Designing a nanobody against bacterial ribosomal protein bS16

The nanobody covers a surface of the bacterial small ribosomal subunit protein bS16 where strands bearing tyrosines meet a proline-containing loop and a helix that mixes nonpolar side chains with lysines. All structures and binding effects here are computed rather than measured, and may be mistaken.

Target sequence: MVKIRLKRMGKKRKPFYHVVVADARTARDGKIIDKVGTYDPMTTPSTINIDLEKVTTWIKNGAKPTETAKKLIDIAEKAGK

Starting nanobody: QVQLVESGGGVVQAGGSLRLSCAASGSTDYILTMAWYRQAPGNVRRLVAAINAVTDVTNYEDSVRGRFTISRDNAENTVSLQMNSLKPEDTAIYYCNVIQANARIRGFVSSWGQGTQVTVSS

Predicted structure:
């Protein structure tokens, strides 16, 4: 099963996330299939960069977003990001 | 629009503790950030602590790090600030802030409470 999830990057006190497509069987630190965006929670407002066309295509092809990824995708759609 | 109501302010001796609470009601969908700001007399309003509603990542002003703890209750749409080891320089009006996505403007809207006074005496 293919998932869309947040992959934590950056330093322990400066979190930064990639929004990635990965096989559910792959470890969290393992290889990704595709990168569909970034998320910086440390800015005000948080900086969201998501390729919503890529996300829509992956979901149409059977990828399942995690709850955290879904929340972020929903916010990005509403804010036009 | 979200409506924000702060509570928990008051007068306390230096070294004491207070817990502020902010309840969000109304249109609470697509909240990105919940935060506390403060404003001392003659100063600009400044960030004290923020919590990200997506990842729960927290951020603190340097002068409060280790003394204050921001937290939220998703079920009650409440953000709280536990303030320990209070100092006279913490005296200020504390404001709750929510940042939320808004489709109509294709962006973010910032909402503020009316503020709650915290006074720390020597």

Numbering is sequential along each chain, not by an antibody scheme. Each mutant is compared with the baseline, the best design so far.

1. Q: What does A103Y do in the binder's CDR3 loop? A: It is predicted to impair binding. Like alanine, tyrosine rests against target Lys78 and shares a backbone hydrogen bond with it. The ring finds no new partner, and the contacts do not explain the loss.

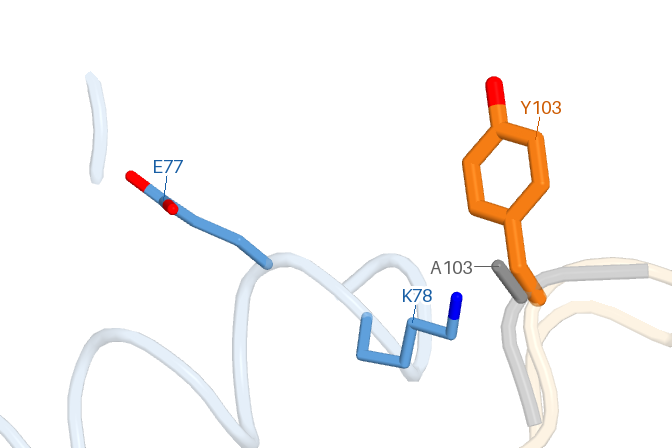
A103Y is shown with the old side chain gray, the new one orange, and target Glu77 and Lys78 blue. Only one of the repeated predictions is pictured each time, with dashes for its possible hydrogen bonds; the discussion ignores those that don't recur across predictions.

2. Q: How does V57M in CDR2 fare? A: The mutant is predicted to bind more weakly. Valine touches target Pro15 and Pro41, while methionine keeps only Pro15. Binder Asn52 also loses target Pro41, and binder Thr55 loses target Tyr39, suggesting that the longer chain unsettles its neighbours.

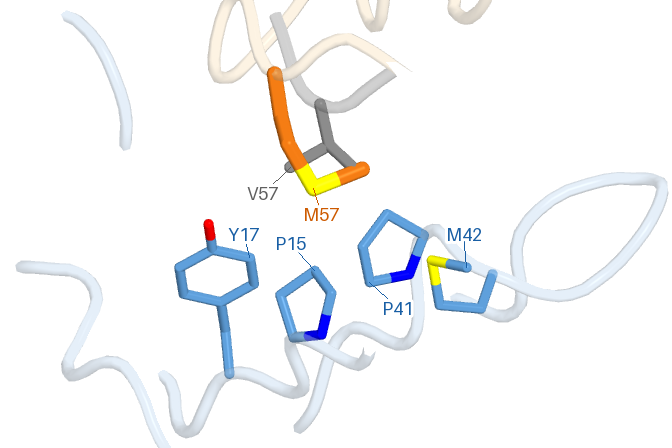
V57M is shown with target Pro15, Tyr17, Pro41 and Met42.

3. Q: What follows from V54E in CDR2? A: A large predicted loss. Valine lies against target Leu72, whereas the glutamate mutant cannot be placed reliably on the target. Burying a charge beside leucine is probably costly.

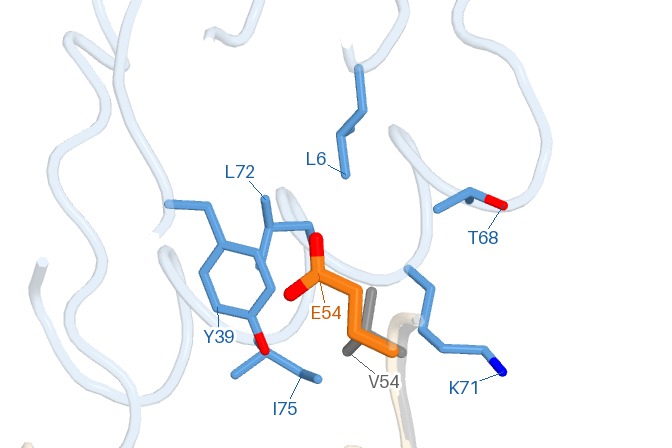
V54E is laid onto the baseline's pose near target Tyr39, Lys71 and Leu72.

4. Q: How does N52W in CDR2 affect binding? A: It is predicted to impair it. Asparagine hydrogen-bonds to target Tyr39 and Ser46. Tryptophan trades those bonds for packing against target Leu6, Tyr17 and Tyr39, while binder Thr55 loses its hold on the tyrosines. The added bulk apparently does not repay what it displaces.

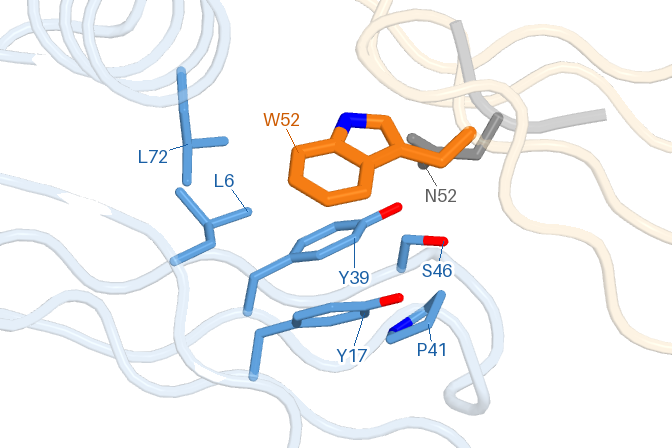
N52W appears among target Leu6, Tyr17, Tyr39 and Ser46.

5. Q: What happens when R106D reverses a charge in CDR3? A: The mutant is predicted to bind far more weakly. Arginine only grazes target Lys78, Ala79 and Gly80, yet aspartate leaves no dependable model of the complex. Such light contacts do not explain the effect.

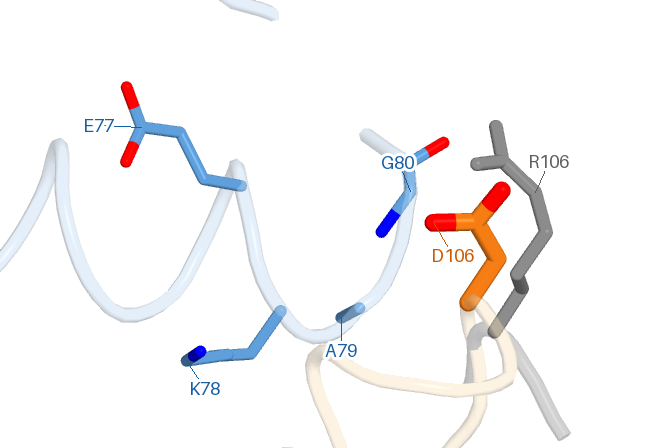
R106D is overlaid on the baseline's pose beside target Glu77, Lys78, Ala79 and Gly80.

6. Q: What does V54N do in CDR2? A: It brings a large predicted loss. Valine's contact with target Leu72 gives way to an uncertain binding position. Since neutral asparagine fares like glutamate, polarity is a likelier cause than charge alone.

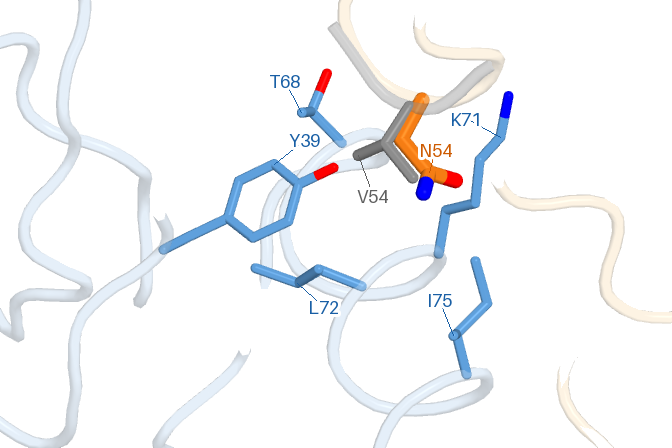
V54N is laid onto the baseline's pose near target Tyr39, Leu72 and Ile75.

7. Q: How does L32I in CDR1 compare with the baseline? A: It gives a predicted gain and is carried forward. Both isomers nestle against target Tyr39, Ser46, Ile48 and Ile75. Branching nearer the backbone may fit this largely nonpolar patch better, though the unchanged partners cannot establish that.

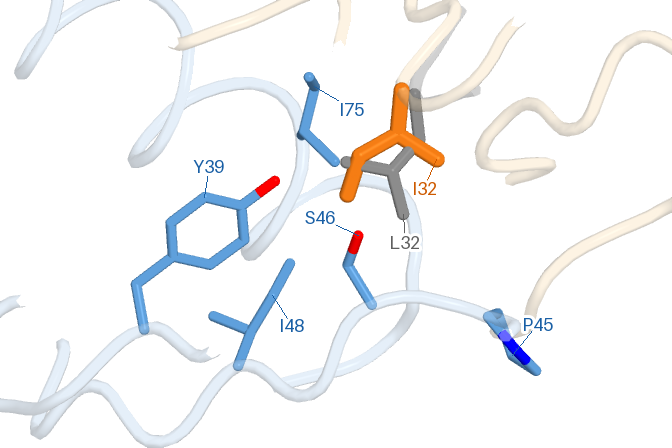
L32I is shown with target Tyr39, Ser46, Ile48 and Ile75.

8. Q: What is the effect of R106Y in CDR3? A: It is predicted to impair binding greatly. In this baseline arginine touches target Gly80, and with tyrosine the nanobody has no reliable placement. Since aspartate also fares badly, arginine may support the loop's shape, something the contacts do not show.

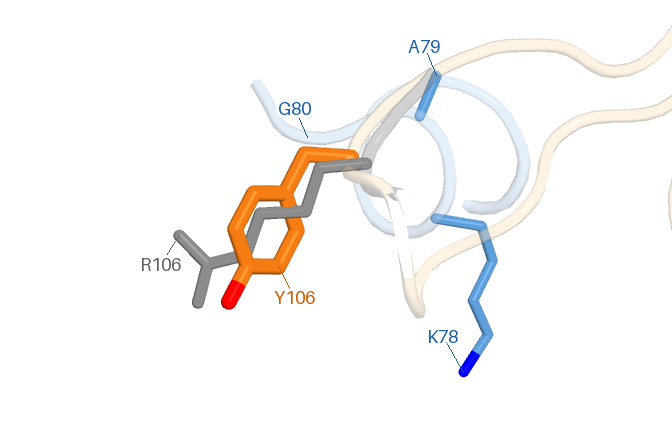
R106Y is overlaid on the baseline's pose beside target Lys78, Ala79 and Gly80.

9. Q: What comes of I31Y in CDR1? A: The predicted loss is large. Either residue merely brushes target Ile75, but neighbouring binder Ile32 now loses target Tyr39, Ser46 and Ile48. The ring probably shifts CDR1, and a new contact between binder Phe108 and target Ile48 does not compensate.

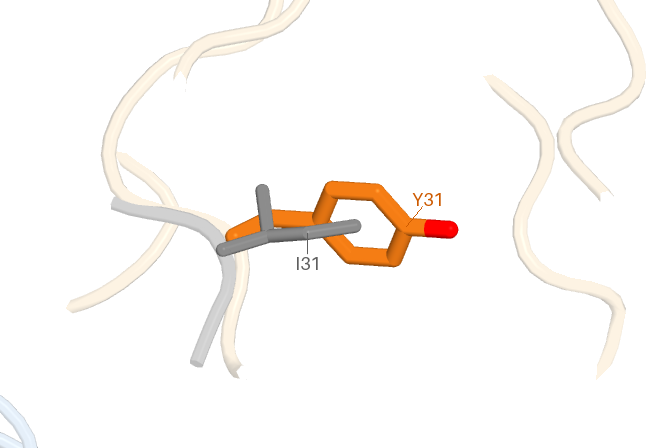
I31Y is shown with no target residue close enough to draw.

10. Q: How does G107S in CDR3 fare? A: This mutant is predicted to bind much more weakly. Glycine makes a backbone-to-backbone hydrogen bond with target Ala79, while serine yields no trustworthy arrangement. That close approach may require glycine's small size or unusual backbone angles.

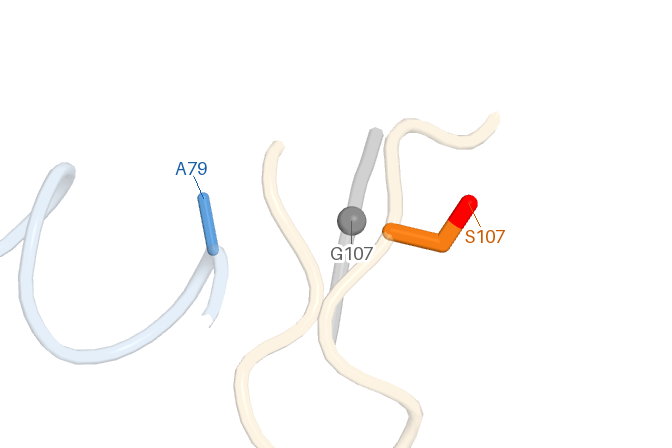
G107S is laid onto the baseline's pose next to target Ala79.

11. Q: What does T55V do in CDR2? A: It is predicted to improve binding and joins L32I in the baseline. Valine keeps threonine's contacts with target Tyr17 and Tyr39 and adds Pro41. Replacing a hydroxyl with a methyl preserves the shape and plausibly suits these rings better.

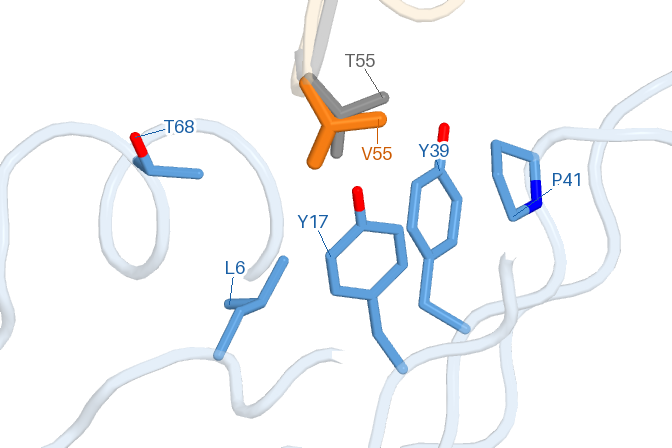
T55V appears with target Tyr17, Tyr39 and Pro41.

12. Q: What follows from Y30N in CDR1? A: Predicted binding is about the same, so the baseline stays. Tyrosine lies along target Asp74, Ile75 and Lys78. Asparagine reaches only Lys78, whose backbone bond to binder Ala103 disappears. These lost contacts seem to contribute little.

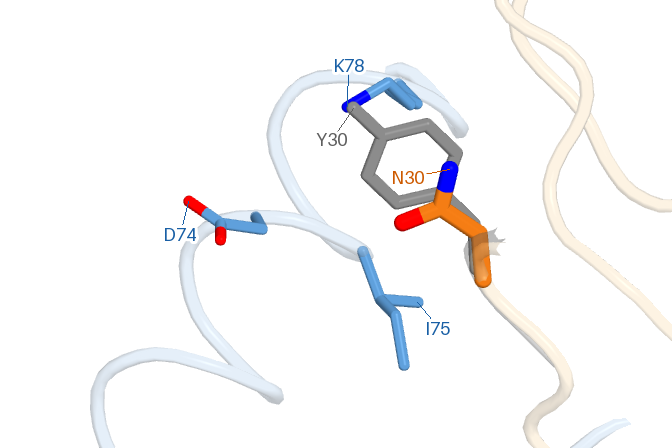
Y30N is shown with target Asp74, Ile75 and Lys78.

13. Q: How does N52D in CDR2 affect binding? A: The mutant is predicted to bind more tightly and becomes the baseline, retaining L32I+T55V. Aspartate preserves the hydrogen bonds to target Tyr39 and Ser46. Binder Thr33 gains a bond to the backbone of that serine, although binder Val55 loses target Tyr39. A carboxylate may accept stronger bonds from these hydroxyls without needing more room.

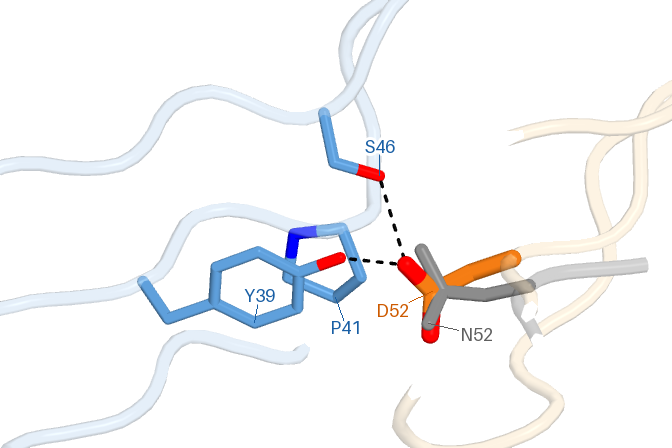
N52D appears beside target Tyr39, Pro41 and Ser46.

14. Q: What is the effect of Y30R in CDR1? A: There is essentially no predicted change, and tyrosine stays. Arginine keeps contact with target Asp74 and Lys78 but gives up Ile75. Together with Y30N, this suggests a tolerant position.

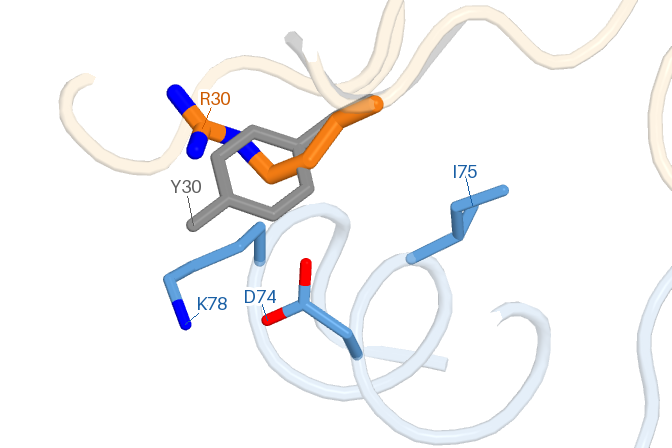
Y30R is drawn with target Asp74, Ile75 and Lys78.

15. Q: What comes of A50S in CDR2? A: The mutation is predicted to be roughly neutral and is not kept. Alanine and serine both just skim target Thr44, so the hydroxyl apparently finds little to do.

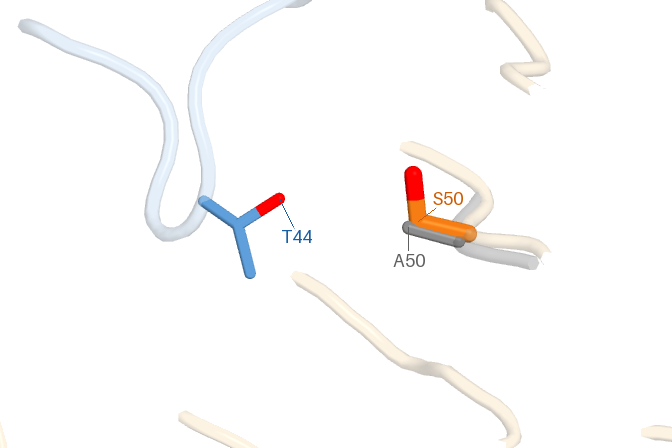
A50S is shown next to target Thr44.

16. Q: How does V54F in CDR2 compare with the baseline? A: It gives a predicted loss. Valine here touches target Tyr39 and Leu72, and phenylalanine adds Lys71 and Ile75. However, hydrogen bonds vanish between binder Asp52 and target Ser46, and between the backbone of binder Ala53 and target Lys71. The ring seems too bulky, though it costs less than the polar replacements.

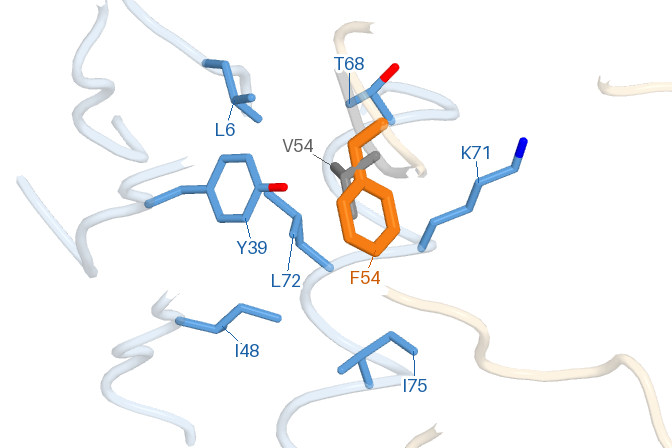
V54F appears among target Tyr39, Lys71, Leu72 and Ile75.

17. Q: What does D52R do in CDR2? A: It is predicted to impair binding severely. Arginine bonds to the backbone of target Pro41 in place of aspartate's bonds to Tyr39 and Ser46. Binder Thr33 and Ala53 also lose their hydrogen bonds to the target. As with tryptophan, a large side chain seems to disrupt a site suited to a short acceptor.

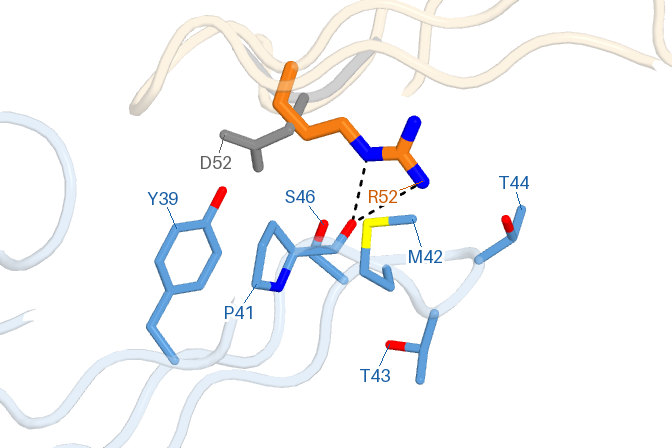
D52R is drawn with target Tyr39, Pro41 and Ser46.

18. Q: How does I32R in CDR1 fare? A: The mutant is predicted to bind more weakly. Isoleucine contacts target Ser46, Ile48 and Ile75, whereas arginine meets Pro45 and Ile48, and binder Asp52 loses its bond to target Ser46. A salt bridge appears between binder Glu76 and target Lys71, but it apparently cannot offset a long, charged chain in a nonpolar patch.

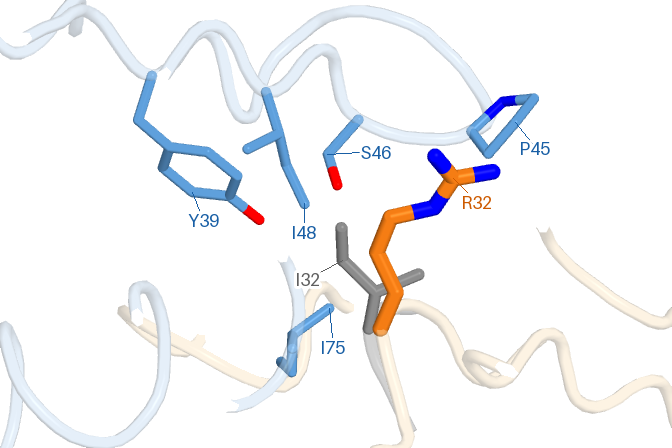
I32R is shown with target Pro45, Ser46, Ile48 and Ile75.

The best design overall is L32I+T55V+N52D, with a large predicted gain over the start and a confidently modelled interface.

Final nanobody: QVQLVESGGGVVQAGGSLRLSCAASGSTDYIITMAWYRQAPGNVRRLVAAIDAVVDVTNYEDSVRGRFTISRDNAENTVSLQMNSLKPEDTAIYYCNVIQANARIRGFVSSWGQGTQVTVSS

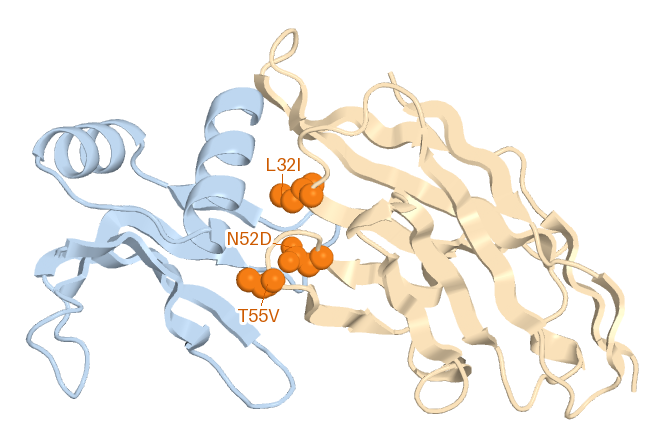
The final complex shows the target in pale blue and the binder in pale orange, with the side chains of L32I+T55V+N52D as orange spheres.

Against this target, the predictions favor compact nonpolar side chains around a short hydrogen-bond acceptor. Binder Asp52 fills the acceptor role against target Tyr39 and Ser46, supported by binder Thr33. Binder Ile32 covers target Ile48 and Ile75, while binder Val54, Val55 and Val57 span the surface formed by target Leu72, Tyr39, Tyr17, Pro41 and Pro15. In CDR3, which meets the end of the target helix through backbone bonds, the predictions favor keeping binder Gly107 and, for less evident reasons, Arg106.

Binder positions 30 and 50 tolerate the mutations tried but offer no predicted gain. The models disfavor polar residues at binder position 54, arginine at 32, and larger side chains at 31, 52, 54, 57 and 103, where extra bulk often costs the contacts of neighbouring residues.